# Editing an antibody against Enterococcus faecalis hemolysin

The target is hemolysin from Enterococcus faecalis, possibly a single domain of it: SNADEVENLYTQVADNEYLVQGRMLIDEFNEVFETDLHMSDVDTMAGYLITALGTIPDEGEKPSFEVGNIKLTAEEMEGTRLLVLRVHFYDEE

The starting antibody Fv has these heavy and light chains: VH: EVQLQQSGAELVKPGASVKLSCTASGFTITSVYVHWVKQRPEKGLEWIGRINPSNGDTKYDPKFQDKATITADTSSNTAYLQLSSLTSEDTAVYYCAGFRGLNREYWGQGTTLTVSS VL: DIQMTQSPASLSASVGETVTITCRASGNILNRLAWYQQKQGKSPQLLVYNAKWLADGVPSRFSGSGSGTQYSLKINSLQPEDFGSYYCQHRGLSTRTFGGGTKLEIK

Here is the predicted structure of the unmutated complex.
């Protein structure tokens, strides 16, 4: 089975809150969370957030970007590489 | 107020096709993925497939690949399930469900389809 | 393809009892499992997602547990409104697969 590939991509840490690997493809994110994120010339969730922020965060800075009902936070950097995003889904109002 | 309203019961002959509808009220159909689920008498739930109404992308369980076609019309806020070459095995209640993330879902009331000569 | 085996197929219990329903997956599903309740004549309702997280409004007497290939739904102190059918569902990357269901009847 391909279960090991999915295991390495995300983990739920609280209600509506997930840690997502930066290497997770945007298409994979959309399949798992049933969302509709897209960005031209960007394939990964790390690329999505870095492009949306417009800068590469320093380690420990943890800036956020909101899109629709989703908050994406640069949770873990290794040098200039975004390893882990924190993802929070807000309730519809 | 927020609802998925499904079309009424259908009685159809074997060999025909049918198109069931699922209309969103109180929200825009493009804000959810729409899934279809089959439940035959004395059988459990079976996942048929789903569509992302924003771009038309579909996924199906392999056993429904040649039976079902899922579409959406954003202008009418409606998703559809078309079933072809109907047989008695297609007699069932069909549910649509709208999913937003992993824990938010809206279920339609179900449509009973009876295939009888 | 992941197959889901749910047991028991039916269960009789009294109000106030504690029951456990299990699902076994044919391969590791990494906690990507939901539990649904379906009352007679009604649409299914989500109880648990990602194996152990309760959906909004679900009473705390429901709990999900398990990992790998073995998962359980536990209902403590059954109430009259808990009788009905229960289904597990694997939420795979491409497809979803329901277990065969458990009919919980009042004794």
């Amino acid at each position: 089975s391909n279960a090991d590939e999915v295991e390495n991509l995300y983990t739920q840490v609280a209600d509506n809150e997930y840690l997502v690997q930066g290497r997770m493809l945007i298409d994979e994110f959309n399949e798992v969370f049933e969302t509709d994120l897209h960005m031209s010339d960007v394939d990964t969730m790390a690329g999505y957030l870095i492009t949306a922020l417009g800068t590469i965060p320093d380690e420990g800075e943890k800036p956020s970007f909101e899109v629709g009902n989703i908050k994406l936070t640069a949770e873990e950097m290794e040098g200039t590489r975004l390893l882990v995003l924190r993802v929070h889904f807000y309730d519809e109002e | 107020e927020v609802q998925l309203q499904q079309s009424g019961a259908e009685l159809v002959k074997p060999g025909a096709s049918v198109k069931l509808s699922c209309t969103a009220s109180g929200f825009t159909i493009t804000s959810v993925y729409v899934h279809w689920v089959k439940q035959r008498p004395e059988k459990g739930l079976e996942w048929i497939g789903r569509i992302n109404p924003s771009n038309g992308d579909t996924k199906y369980d392999p056993k429904f690949q040649d039976k079902a076609t899922i579409t959406a019309d954003t202008s009418s806020n409606t998703a559809y399930l078309q079933l072809s070459s109907l047989t008695s095995e297609d007699t069932a209640v069909y549910y649509c469900a709208g999913f937003r993330g992993l824990n938010r879902e809206y279920w339609g009331q179900g449509t009973t389809l009876t295939v009888s000569s | 393809d992941i197959q889901m085996t749910q047991s028991p197929a039916s269960l009789s219990a009294s109000v106030g009892e504690t029951v456990t329903i299990t699902c076994r997956a044919s391969g590791n599903i990494l906690n990507r499992l939901a539990w649904y309740q379906q009352k007679q004549g009604k649409s299914p309702q989500l109880l648990v997602y990602n194996a152990k997280w309760l959906a909004d409004g679900v009473p705390s007497r429901f709990s999900g547990s398990g990992s790998g290939t073995q998962y359980s739904l536990k209902i403590n102190s059954l109430q009259p409104e808990d009788f009905g059918s229960y289904y597990c569902q694997h939420r795979g990357l491409s497809t979803r697969t329901f277990g065969g269901g458990t009919k919980l009847e009042i004794k």

Every structure and outcome here is a model's prediction, and no binding was measured.

## CDR-H1 and CDR-H3

Step 1. What happens when H:Tyr33 goes to His? (H: and L: mark the antibody chains, each numbered sequentially; unprefixed residues are the target's.)

Result: The design ranks better and becomes the parent sequence, the basis for further edits. Tyrosine lies against Glu34 and Thr35 and hydrogen-bonds to the Thr35 backbone. Histidine keeps that bond and adds one to Glu34, while H:Phe99 settles against the same glutamate. Closer engagement of Glu34 may explain the gain.

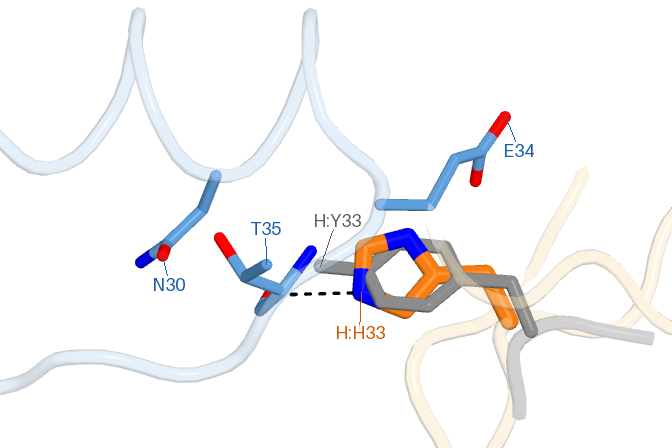
H:Tyr33 to His near Asn30, Glu34 and Thr35, with the old side chain gray, the new one orange and target residues blue. Throughout, dashed lines are the polar contacts of just the one model drawn; only those that persist from model to model count as bonds in the text.

Step 2. How does H:Gly101 to Arg fare together with H:Asn103 to Lys?

Result: The pair ranks better, and both edits enter the parent sequence. Glycine offers only a backbone bond to Phe33. Arginine keeps it, bonds to Glu34 through its own backbone, and reaches Phe89, the Gly68 and Tyr90 backbones, and Glu92, where it forms a salt bridge. Lysine replaces a faint contact with Asn16 by a salt bridge to Asp15. Positive charge plausibly suits this acidic surface, although some hydrogen bonds to Glu34 and Asp36 are lost and neither edit can take sole credit.

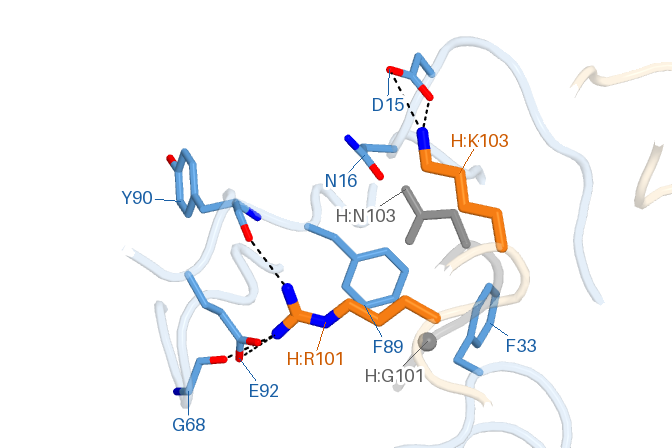
H:Gly101 to Arg and H:Asn103 to Lys, with Asp15, Phe33, Phe89 and Glu92.

Step 3. Is charge enough, if H:Arg101 goes to Lys?

Result: Binding is less likely, by the model, so arginine stays. Lysine retains the Glu92 salt bridge and the Phe89 contact but loses the bonds to Gly68, Tyr90 and Glu34. Arginine's broad guanidinium group, which can donate hydrogen bonds in several directions, seems to matter beyond its charge.

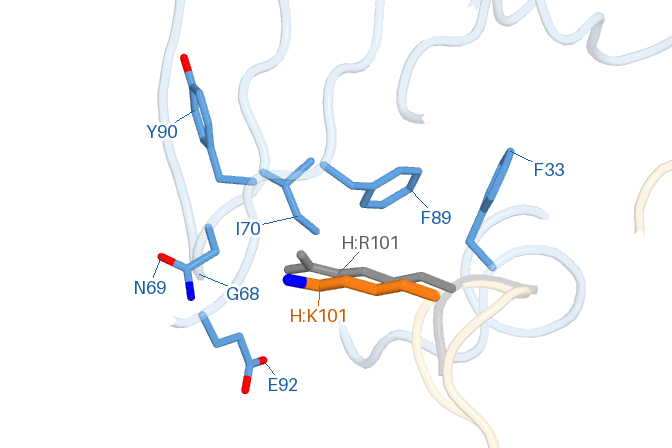
H:Arg101 to Lys, with Gly68, Phe89, Tyr90 and Glu92.

## The CDR2 loops and their neighbours

Step 4. What does the same swap do in CDR-H2, as H:Arg50 to Lys?

Result: The design ranks about the same, and the parent sequence is unchanged. Either residue forms a salt bridge with Glu31, so charge appears to be the main requirement here.

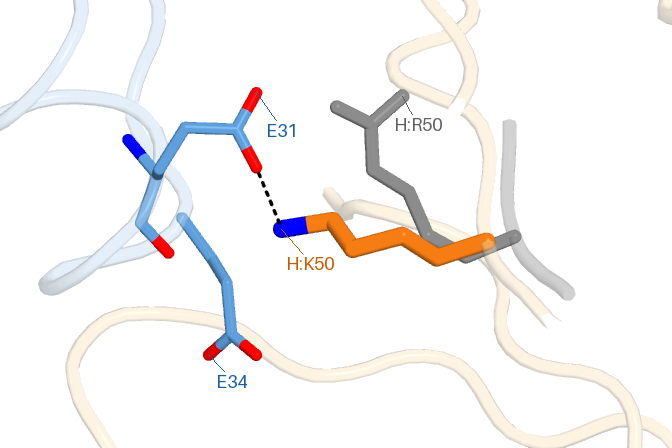
H:Arg50 to Lys, with Glu31 and Glu34.

Step 5. What follows from H:Leu102 to Thr with L:Tyr49 to Phe?

Result: This pair ranks worse and is dropped. Leucine rests against Tyr18, Val32 and Phe33, which the shorter threonine only grazes. Phenylalanine lacks the hydroxyl with which the framework tyrosine bonds to Gln12. Either loss could be responsible.

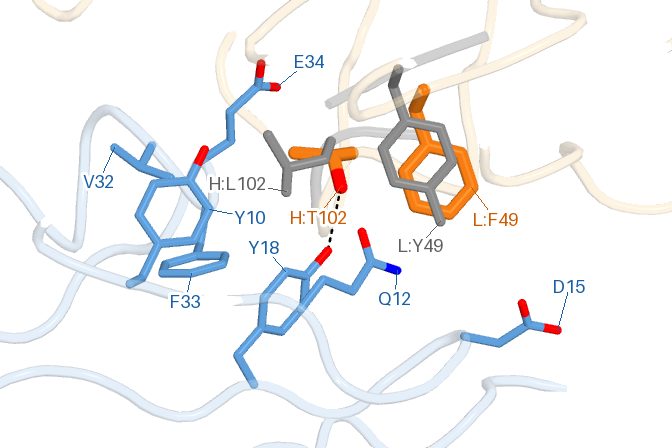
H:Leu102 to Thr and L:Tyr49 to Phe, with Gln12, Tyr18, Val32 and Phe33.

Step 6. How does a longer amide do, with L:Asn50 to Gln?

Result: It ranks worse, so asparagine remains. Glutamine still touches Tyr10 but gives up the hydrogen bonds to Tyr10 and Gln12. The extra methylene probably carries the amide out of position.

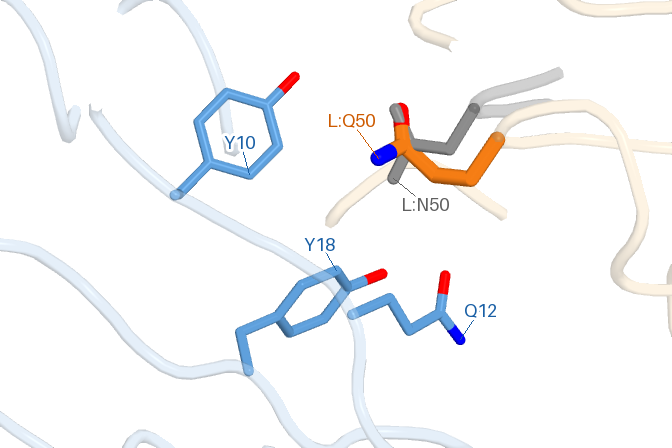
L:Asn50 to Gln, with Tyr10, Gln12 and Tyr18.

## The heavy-chain loops

Step 7. What does an added hydroxyl do, in H:Phe99 to Tyr?

Result: By the model, the design is less likely to bind, and the edit is discarded. Both rings lie against Glu34, but with tyrosine, nearby H:Arg101 loses its bonds to Glu34 and Gly68 and its Glu92 salt bridge. The cost may come indirectly, through a shift in CDR-H3.

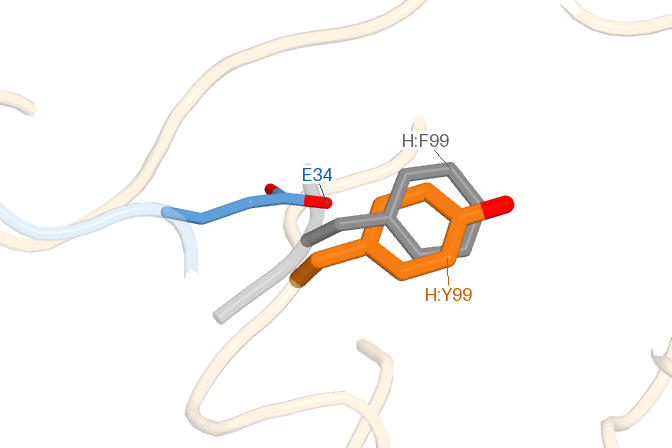
H:Phe99 to Tyr beside Glu34.

Step 8. What about a larger ring, H:His33 to Trp?

Result: Tryptophan ranks better and joins the parent sequence. It keeps histidine's Glu34 contact and Thr35 backbone bond while spreading over Asn30 and Glu31. H:Asn52 also regains its bond to Asp36, and H:Lys59 forms a salt bridge with Glu31. Since histidine outranks the larger tyrosine, the likely benefit is how the ring fits this helix rather than size alone.

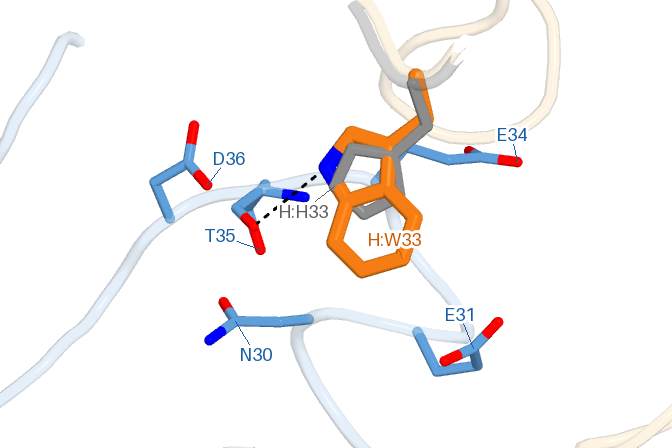
H:His33 to Trp, with Asn30, Glu31, Glu34 and Thr35.

Step 9. Does H:Arg104 to Tyr make a difference?

Result: The ranking is essentially unchanged, and arginine is kept. It only brushes Glu92, whereas tyrosine hydrogen-bonds to Asp91. A new bond at this apparently peripheral position brings no clear advantage.

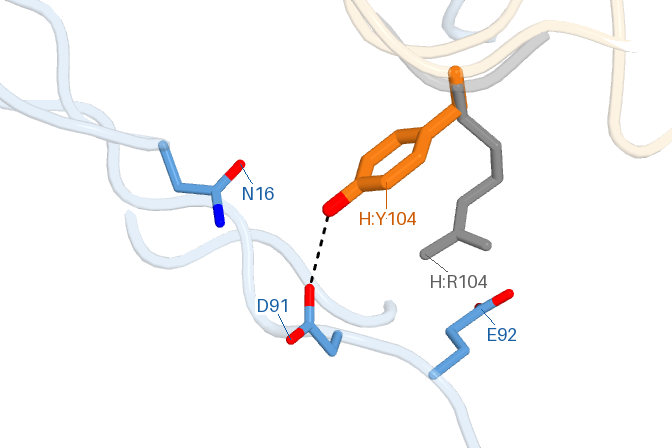
H:Arg104 to Tyr, with Asn16, Asp91 and Glu92.

Step 10. What happens with H:Asn52 to Gly?

Result: The design ranks worse and is set aside. Asparagine hydrogen-bonds to Asp36, while glycine has no lasting contact with the target. H:Pro53 now touches Asp36, but that does not seem to replace a polar partner.

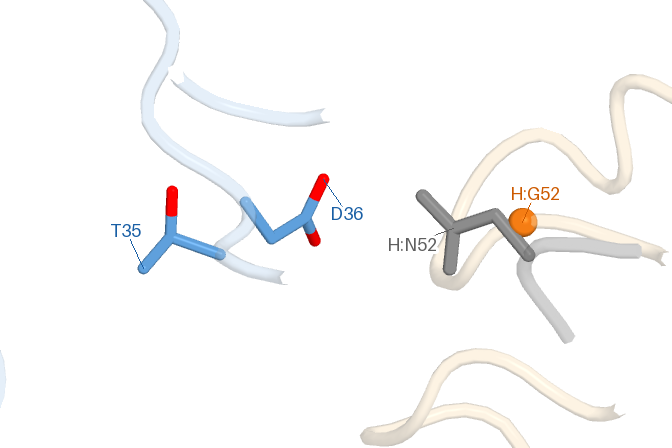
H:Asn52 to Gly, with Thr35 and Asp36.

Step 11. And H:Ser54 to Gly combined with H:Phe99 to Glu?

Result: Together they make binding less likely, by the model, and neither is kept. Glycine removes serine's bond to Asp36, and the H:Asn52 bond to it goes too. Glutamate still touches Glu34, as phenylalanine does, but puts like charges side by side. Both changes look unfavourable, though their effects cannot be separated.

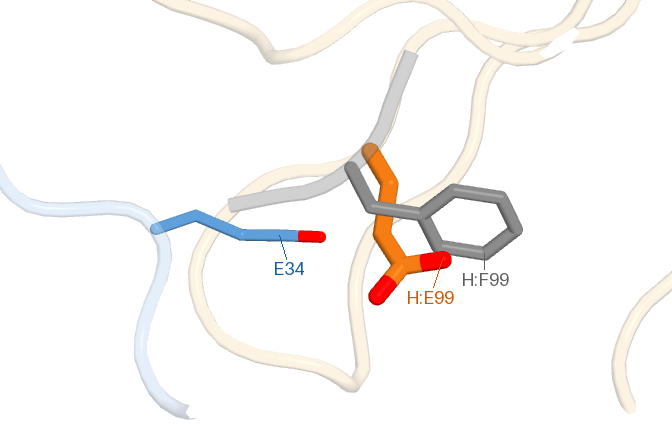
H:Phe99 to Glu beside Glu34.

## The light chain and the target's N-terminal stretch

Step 12. How does a positive charge fare in CDR-L1, with L:Leu30 to Lys?

Result: It ranks worse, leaving leucine in place. Lysine exchanges contacts with Val6 and Asn8 for a salt bridge to Glu5, and L:Arg32 no longer lies against Tyr10. A probably exposed salt bridge may be worth less than the packing it displaces.

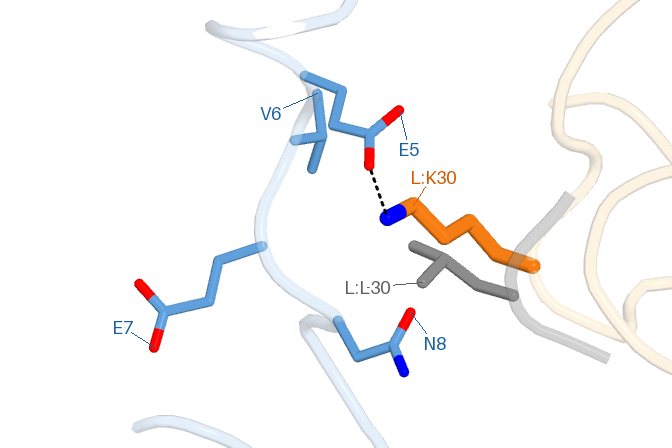
L:Leu30 to Lys, with Glu5, Val6 and Asn8.

Step 13. What comes of H:Leu102 to Ile with L:Tyr49 to Arg?

Result: The combination ranks worse, and the parent sequence stands. Isoleucine keeps Tyr18 and Phe33 and reaches Phe89, but loses Val32 and the backbone bond to Glu34. Arginine leaves Gln12 for a salt bridge with Asp15. H:Arg101 also loses its backbone bonds to Phe33 and Glu34, so branching near the backbone at H:102 may disturb the loop, though either edit could be the cause.

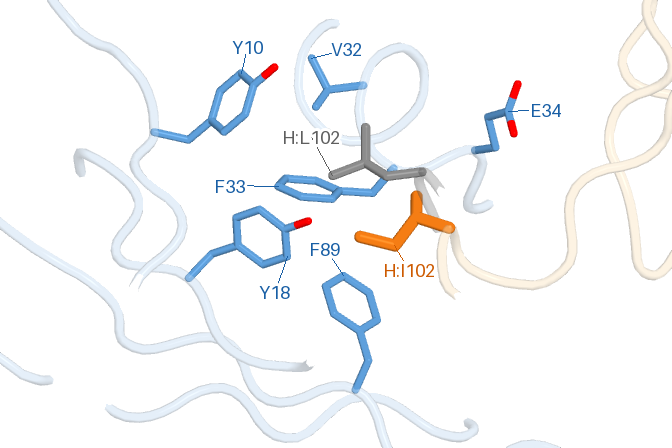
H:Leu102 to Ile, with Tyr18, Val32, Phe33 and Phe89.

Step 14. How does CDR-L2 respond to L:Asn50 to Ser and L:Trp53 to Gln?

Result: The design ranks far worse and is dropped. Serine loses the bonds to Tyr10 and Gln12. Glutamine only skims Gln12, whereas tryptophan covers Gln12, Val13 and Ala14. Together, the edits appear to release much of the light chain's hold on this strand.

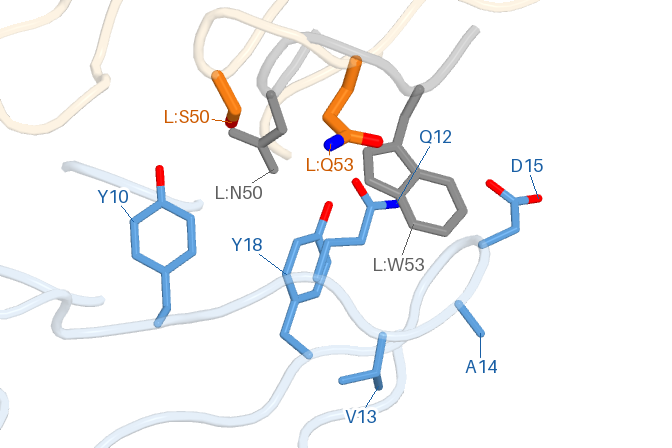
L:Asn50 to Ser and L:Trp53 to Gln, with Tyr10, Gln12, Val13 and Ala14.

Step 15. What about H:Thr30 to Ile alongside L:Trp53 to Ser?

Result: Binding is far less likely, by the model, and both edits are discarded. The complex cannot be placed reliably, so there are no new contacts to interpret. Threonine has only a marginal contact with Asp36, making the loss of tryptophan's broad surface the likelier cause, although it is not tested alone.

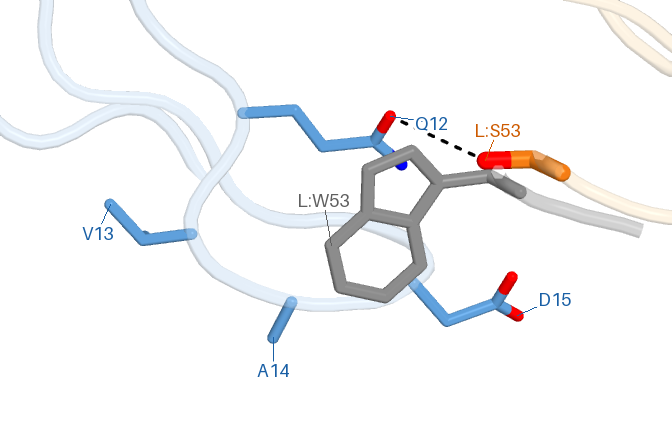
L:Trp53 to Ser, with Gln12, Val13 and Ala14.

## Around the Glu31 helix

Step 16. What does a neutral side chain do, in H:Arg50 to Asn?

Result: Asparagine ranks worse, so arginine stays. The Glu31 salt bridge disappears with nothing in its place. Taken with the lysine in step 4, this suggests that the position needs a long, positive side chain.

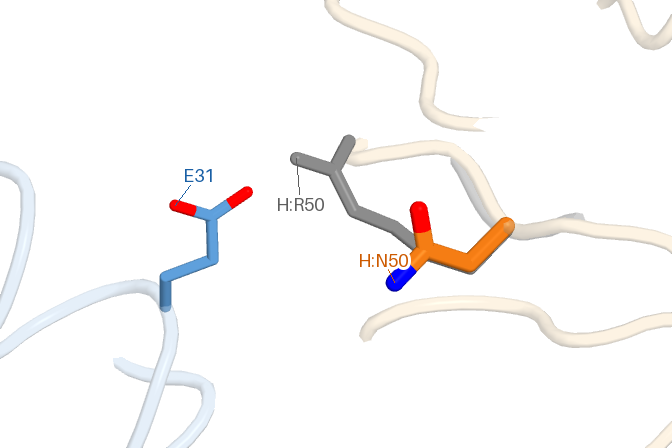
H:Arg50 to Asn beside Glu31.

Step 17. How do H:Lys59 to Arg and H:Arg100 to Asn fare together?

Result: They rank worse and are not carried forward. Arginine at H:59 keeps the charge but hardly reaches Glu31, and asparagine at H:100 makes only a faint contact with Glu92. Each original residue forms a salt bridge there, and losing either could account for the drop.

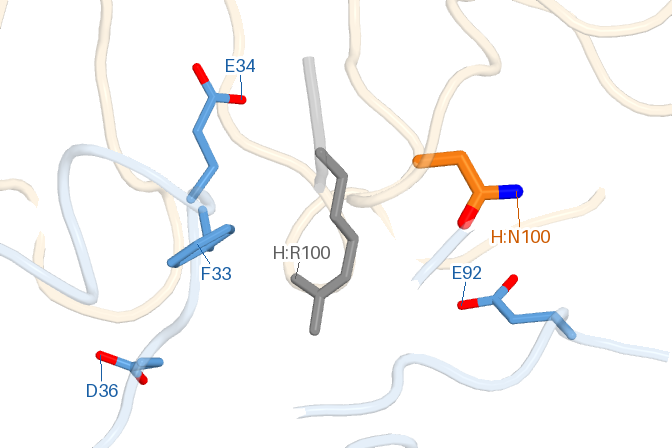
H:Arg100 to Asn, with Phe33, Glu34, Asp36 and Glu92.

Step 18. What happens when H:Leu102 goes to Gln?

Result: The design is more likely to bind, by the model, and becomes the parent sequence. Glutamine preserves leucine's contacts with Val32 and Phe33 and its backbone bond to Glu34, and now hydrogen-bonds to Tyr10 and Tyr18. H:Trp33 loses its Thr35 bond. Unlike threonine and isoleucine, glutamine has an unbranched stem and a far-reaching polar tip, which seem to suit a nonpolar patch bordered by tyrosine hydroxyls.

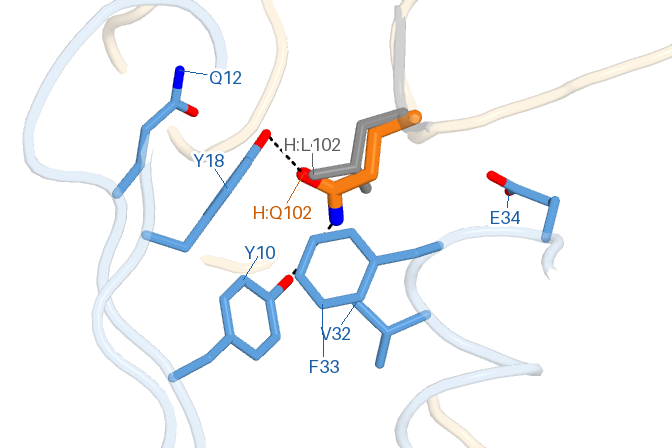
H:Leu102 to Gln, with Tyr10, Tyr18, Val32 and Phe33.

## The whole interface

The best design carries H:Tyr33 to Trp, H:Gly101 to Arg, H:Leu102 to Gln and H:Asn103 to Lys. It ranks far better than the starting antibody, and its predicted interface is confident.

Its sequence is: VH: EVQLQQSGAELVKPGASVKLSCTASGFTITSVWVHWVKQRPEKGLEWIGRINPSNGDTKYDPKFQDKATITADTSSNTAYLQLSSLTSEDTAVYYCAGFRRQKREYWGQGTTLTVSS VL: DIQMTQSPASLSASVGETVTITCRASGNILNRLAWYQQKQGKSPQLLVYNAKWLADGVPSRFSGSGSGTQYSLKINSLQPEDFGSYYCQHRGLSTRTFGGGTKLEIK

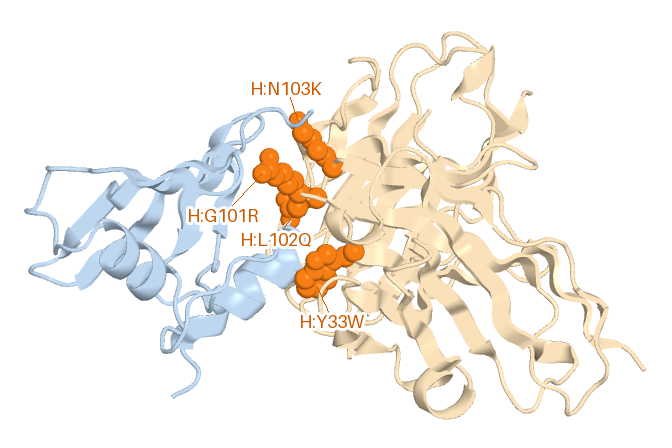
The final complex, with the target pale blue, the binder pale orange and the side chains that differ from the start as orange spheres.

The predictions favor positive side chains aimed at particular acidic residues: arginine or lysine at H:50 for Glu31, and arginine specifically at H:101, where it bonds to backbone as well as to Glu92. H:Lys59, H:Arg100 and H:Lys103 fit this pattern, though none is tested alone.

They also favor tryptophan at H:33 over the Glu31 helix, phenylalanine at H:99 against Glu34, glutamine at H:102 to combine packing with bonds to the tyrosines, and small polar residues at H:52 and probably H:54 for Asp36. On the light chain, they favor leucine at L:30 and asparagine at L:50, with paired edits suggesting that L:Tyr49 and especially L:Trp53 should stay against the Gln12 strand.

By the model, the things to avoid are shrinking these contact residues, placing an acid beside Glu34, disturbing the CDR-H3 backbone bonds to Phe33 and Glu34, and giving up established packing for a new salt bridge.